Client: What are we starting from, and how does it sit?

Target, a bacterial ABC transporter-like protein: MSYIEVKQLNKVFTRKKNRRTETIEALRDISFSIERGEILGYLGVNGAGKSTTIKILAGIIKPTNGSATVSSIEPYKNRKSYVKDIGVMFGQRSQLEWDLPAMDTYLMLKMIYDIPTKQFWDTFEVLSKLLELNGIEQVPVRQLSLGQKAKCELVATFIHNPSLVFLDEPTIGLDIKAKESIHNVIEKINREFGTTIFITSHDLSDIEKVAKRIIIINKGELYYDGSIENLLSTSGKTHEILIEIKSDSNLILESNYNIEMIDETNYKVTLQSKEDFVNVIKQIVEKNEIVNLKINEATLENVLIELYNTF

Starting minibinder: MKDEFDFTKEELEEFNEVKKFIYRLYRGGKDVSKEEAEEYLKKNRELMRFVLILLLAMDEEELE

Consultant: Every structure and outcome here is computed, with nothing made or measured. The binder's second helix runs from target Met111 and Ile112 past Val83 to Phe90. Its first helix meets target Met108, and its N-terminal loop lies along target Phe13, Ile60 and Ile61.

Client: What does Phe5→Ile/Phe7→Trp/Leu25→His do to the binder?

Consultant: It ranks far below the start. Binder Ile5 keeps target Ile60 but loses Ile61. Binder Trp7 leaves target Arg79, and His25 leaves target Met111 and Ile112. Lost packing probably matters, though the three effects can't be separated.

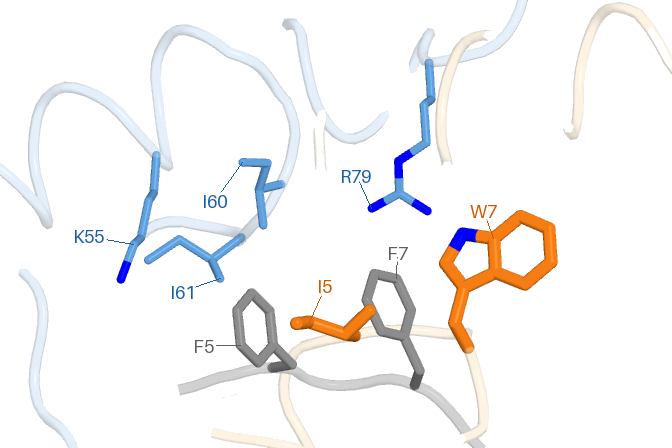
Phe5→Ile and Phe7→Trp near target Ile60, Ile61 and Arg79, with old side chains gray, new ones orange and target residues blue. These views use one predicted model apiece and draw its polar contacts as dashes; the discussion ignores those that don't recur across predictions.

Client: And Glu4→Ile/Tyr26→Asp/Glu46→Gln?

Consultant: This is expected to hurt badly. Binder Tyr26 lay against target Glu97 and Met108 and hydrogen-bonded to Gln95's backbone. Aspartate gives that up and brings a negative charge near Glu97, a likely repulsion. Binder Ile4 cannot keep the salt bridge to target Lys55, while Gln46 still touches target Lys80.

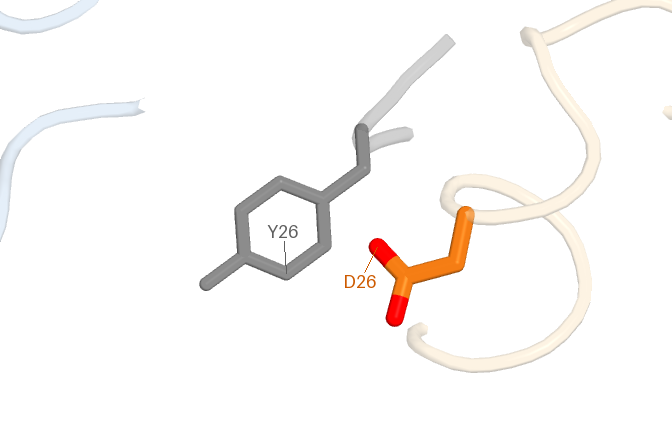
Tyr26→Asp, with the old binder laid onto the new pose and no target residue close enough to draw.

Client: What about Ile22→Tyr/Leu52→Val/Leu55→Val?

Consultant: It ranks higher and becomes the current lead, carrying all three substitutions forward. The contacts don't show why: binder residue 22 still meets target Met108, 52 still meets target Ile112, and 55 only grazes target Arg93. Elsewhere, binder Glu4 switches its salt bridge to target Lys11, and Phe5 gains a backbone hydrogen bond to target Arg79.

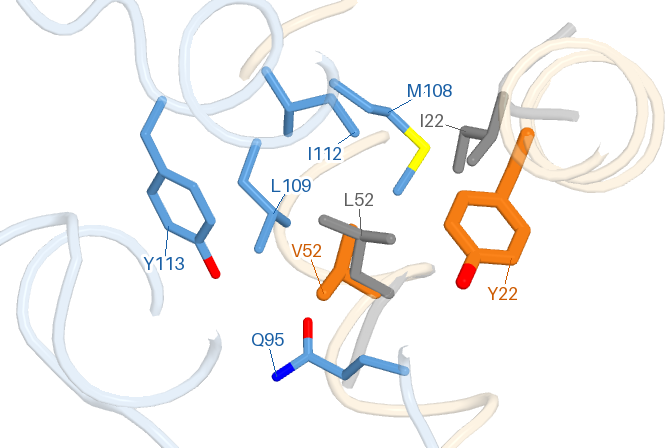
Leu52→Val and Ile22→Tyr near target Met108, Leu109 and Ile112.

Client: How does Phe5→Tyr/Leu41→Phe/Leu56→Phe compare?

Consultant: It falls far below the current lead. Binder Tyr5 adds target Ile61, and Phe41 retains target Met111 and Ile112. Binder Phe56, however, loses target Val88 and the backbone hydrogen bond to Arg93. A rigid ring may fit poorly where leucine sat.

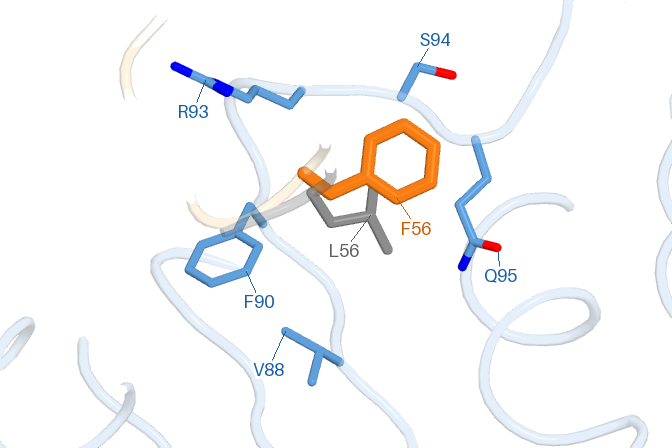
Leu56→Phe near target Val88, Arg93, Ser94 and Gln95.

Client: Suppose the step is Asp6→Asn/Gly28→Asn/Val52→Asn?

Consultant: That is expected to hurt. Binder Asn6 gains a hydrogen bond to target Tyr76, and Asn28 stays peripheral, but Asn52 gives up target Ile112. A polar amide is probably a poor partner for that greasy side chain.

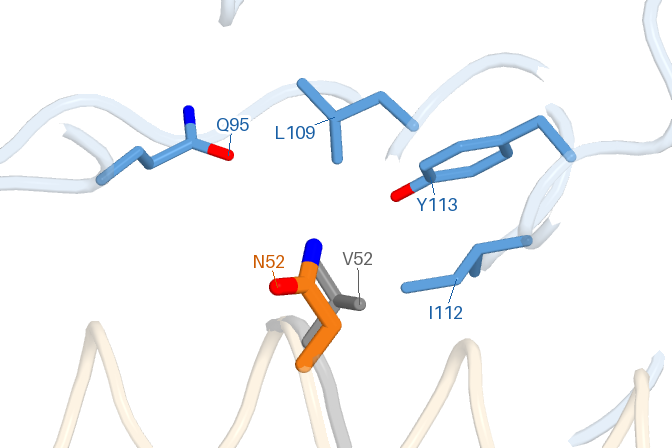
Val52→Asn near target Gln95, Leu109, Ile112 and Tyr113.

Client: And Ala37→His/Val52→Ser/Met58→Gln?

Consultant: The design ranks much lower. Binder Ser52 also loses target Ile112, suggesting again that this position needs a nonpolar group. Binder Gln58 keeps its backbone bond to target Arg93 but no longer rests against Lys55. Binder His37 touches target Met111, as alanine did.

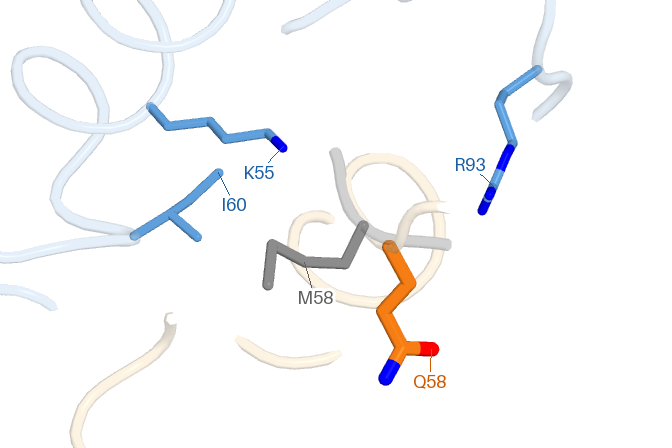
Met58→Gln near target Lys55, Ile60 and Arg93.

Client: Where does Tyr26→Phe/Leu41→Met/Leu56→Ile land?

Consultant: Lower than the current lead. Without its hydroxyl, binder residue 26 loses a hydrogen bond to target Leu96's backbone and moves to Met108 and Ile112. A donor may therefore be useful here. Binder Met41 keeps the same partners, while Ile56 loses target Ser94.

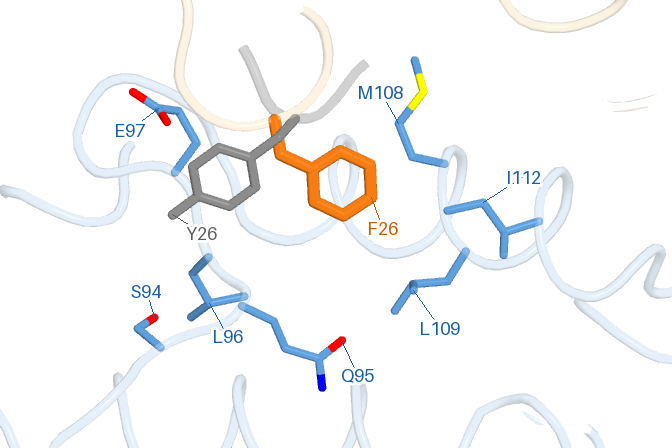
Tyr26→Phe near target Leu96, Glu97, Met108 and Ile112.

Client: What happens with Tyr26→Lys/Glu46→Asp/Phe50→Gln?

Consultant: The ranking hardly moves, so the current lead stays. Binder Lys26 hydrogen-bonds to target Ser94's backbone and touches Met108, plausibly standing in for tyrosine. Binder Asp46 forms a salt bridge with target Lys80, while Gln50 loses target Ile60 and Val83. Gains and losses may cancel.

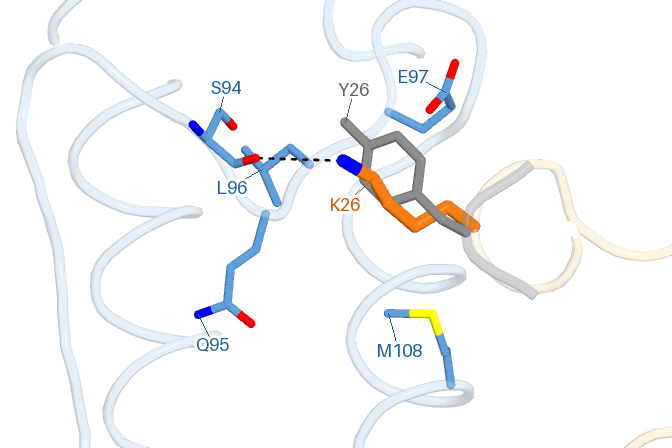
Tyr26→Lys near target Ser94, Leu96, Glu97 and Met108.

Client: And Tyr22→Ile/Leu41→Phe/Met48→Phe?

Consultant: That is expected to hurt considerably. Binder Ile22 only brushes target Met108, where tyrosine made firm contact. Binder Phe41 still meets target Met111 and Ile112, and Phe48 still meets Ile112. Two rings might crowd that patch, though the contacts don't establish it.

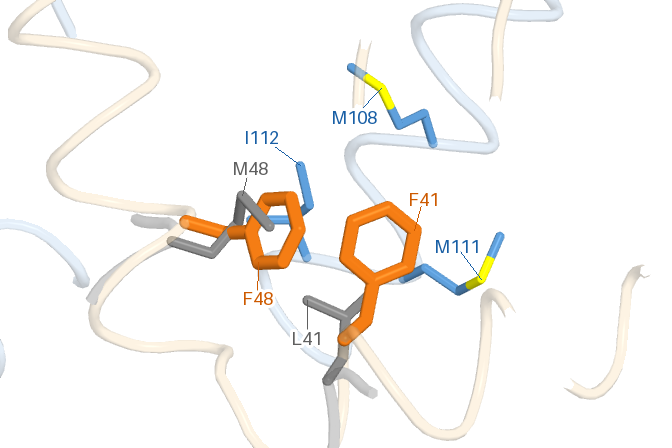
Leu41→Phe and Met48→Phe near target Met108, Met111 and Ile112.

Client: How about Glu4→Gly/Arg45→Gln/Ala57→Phe?

Consultant: It ranks about level and isn't kept. Binder Phe57 reaches beyond target Phe90 to Ile54, Lys55, Ala58, Ile60 and Val88, so there is room for a ring. Any benefit may be offset as binder Gly4 loses the salt bridge to target Lys11. Binder Gln45 leaves target Asp114 but hydrogen-bonds to the backbone of Met111 and Ile112.

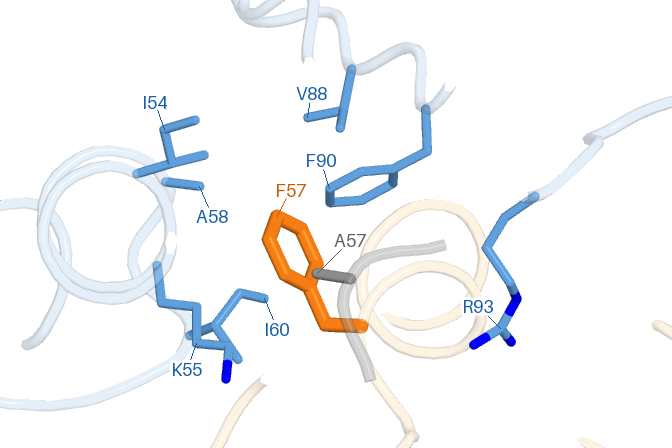
Ala57→Phe among target Ile54, Lys55, Ala58, Ile60, Val88 and Phe90.

Client: What comes of Glu4→His/Phe7→Tyr/Leu41→Tyr?

Consultant: A large drop in rank. Binder His4 trades target Lys11, Ile61 and Arg79 for Phe13, although Tyr7 gains a hydrogen bond to target Ile60's backbone. Binder Tyr41 keeps its partners, but Val52 loses target Ile112. Each step putting a ring at 41 has fared poorly, hinting at a shape mismatch.

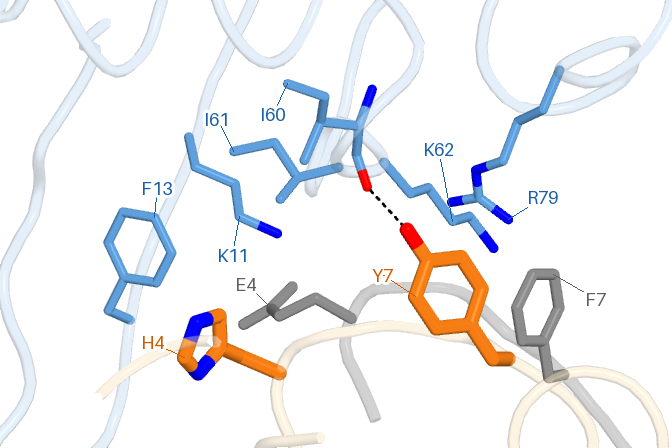
Glu4→His and Phe7→Tyr near target Lys11, Phe13, Ile60, Ile61 and Arg79.

Client: And Met48→Asp/Arg49→Gln/Phe50→Tyr?

Consultant: It ranks far lower, and no reliable placement emerges, so the new contacts are unknown. In the current lead, binder Met48 covers target Ile112, Arg49 hydrogen-bonds to the target backbone at Ile112 and Tyr113, and Phe50 meets target Ile60 and Val83. Burying a charge at 48 or shortening 49 could undermine this arrangement.

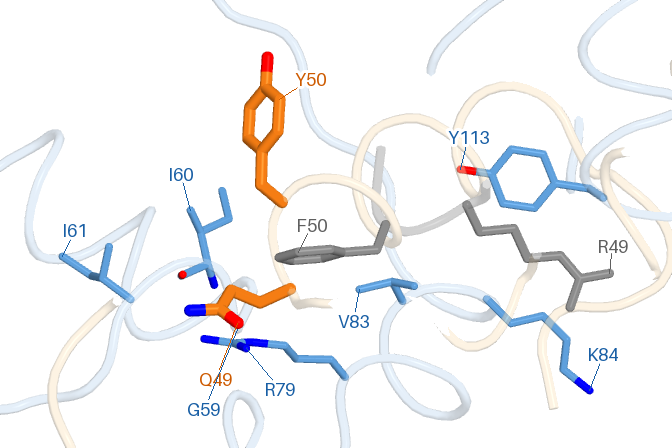
Arg49→Gln and Phe50→Tyr, laid onto the earlier design's pose, near target Ile60, Val83, Lys84 and Tyr113.

Client: What about Phe50→Tyr/Ala57→Glu/Glu62→Ser?

Consultant: Little change is expected, and the current lead stands. Binder Tyr50 exchanges target Ile60 for a hydrogen bond to Gly59's backbone, keeping Arg79 and Val83. That tolerance points to the other substitutions in the previous step. Binder Glu57 adds a salt bridge to target Lys55, and Ser62 has no lasting contact.

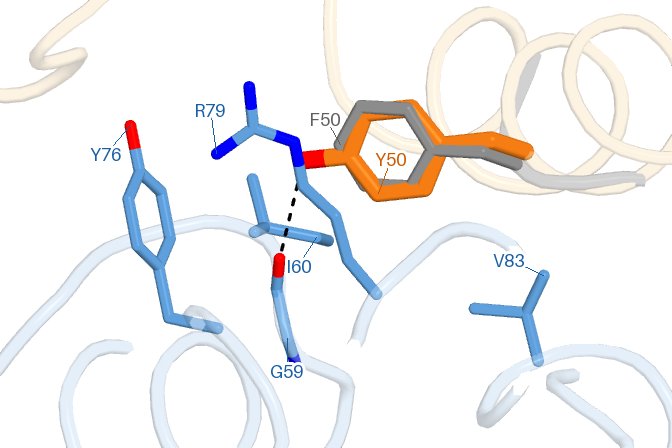
Phe50→Tyr near target Gly59, Ile60, Arg79 and Val83.

Client: How does Phe5→Tyr/Ile53→Val/Ala57→Ser fare?

Consultant: It is expected to help, and all three substitutions enter the current lead. Binder Tyr5 adds target Ile61, Val53 keeps target Ile60 and Val83 while releasing Ile86 and Val88, and Ser57 stays on target Phe90. Binder Tyr22 also gains target Ile112. Smaller valine may let the helix settle, but no substitution earns individual credit. Tyr5's earlier poor showing probably reflected the accompanying phenylalanines.

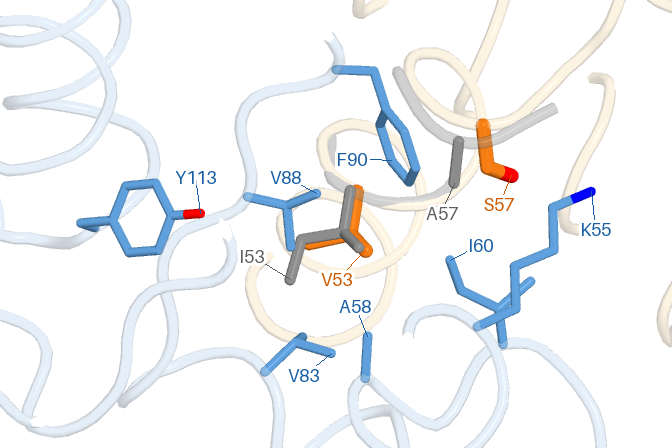
Ile53→Val and Ala57→Ser near target Ile60, Val83, Val88 and Phe90.

Client: And Lys2→Arg/Tyr26→Lys/Asp59→Thr?

Consultant: It ranks alongside the current lead without replacing it. Binder residues 2 and 59 have no consistent target contact before or after. Binder Lys26 keeps the hydrogen bond to target Leu96's backbone, adds one to Gln95's and forms a salt bridge with Glu97. Lysine again looks like a workable alternative to tyrosine.

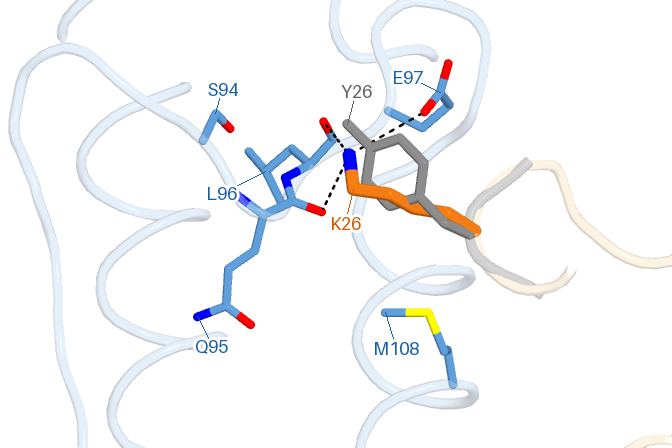
Tyr26→Lys near target Gln95, Leu96, Glu97 and Met108.

Client: What does Asp6→Val/Arg45→Tyr/Leu47→Asp do?

Consultant: It is expected to hurt greatly, and its position on the target becomes uncertain. Beforehand, binder Asp6 hydrogen-bonds to target Tyr76, Arg45 bonds to target Met111's backbone beside Asp114, and Leu47 rests on target Lys80. Valine cannot make that side-chain bond, tyrosine may fit awkwardly, and aspartate offers little nonpolar surface. Which matters most is unresolved.

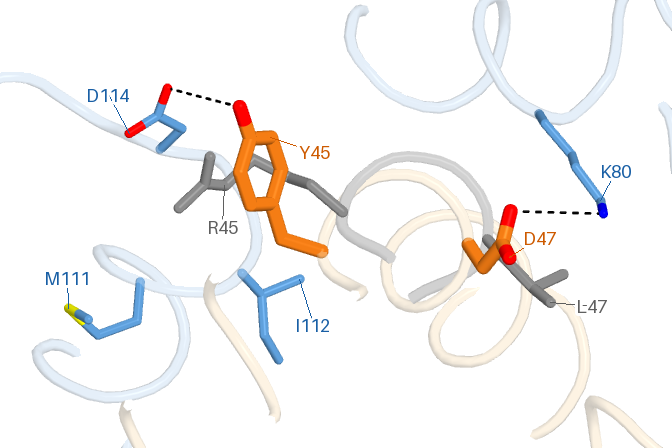
Arg45→Tyr and Leu47→Asp near target Lys80, Met111, Ile112 and Asp114.

Client: Which design is best overall?

Consultant: The one carrying Phe5→Tyr/Ile22→Tyr/Leu52→Val/Ile53→Val/Leu55→Val/Ala57→Ser. It ranks above the start, with a confidently predicted interface.

Its sequence: MKDEYDFTKEELEEFNEVKKFYYRLYRGGKDVSKEEAEEYLKKNRELMRFVVVLVLSMDEEELE

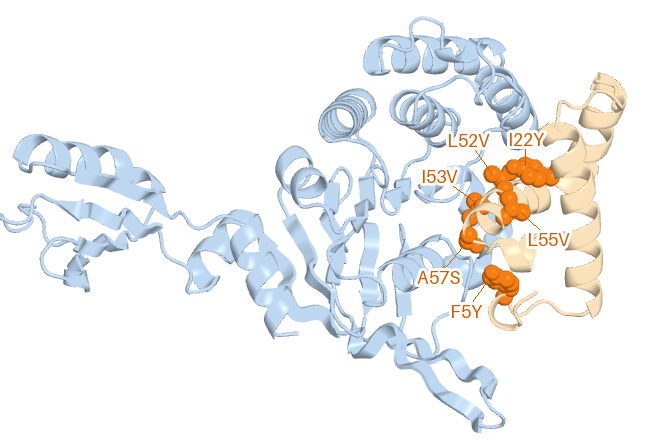
The whole final complex, with the target pale blue, the binder pale orange and side chains that differ from the start as orange spheres.

Client: So what does this target want from a binder?

Consultant: Substitutions came in groups, so single-position advice is inference. The predictions favor nonpolar cover over target Met108, Met111 and Ile112, supplied by binder Tyr22, Leu25, Leu41, Met48 and Val52. They favor binder Tyr5, an aromatic at 50 and Val53 around target Ile60, with Leu56 beside target Ser94 and Gln95. Binder position 57, facing target Phe90, tolerates varied side chains.

Hydrogen bonds to the target backbone also feature, from binder Arg45 and Arg49 around target Met111 to Tyr113, and from tyrosine or lysine at binder 26 near target Leu96. The predictions disfavor negative charge at binder 26 or 48, polar groups at 52, and aromatic rings at 41 or 56.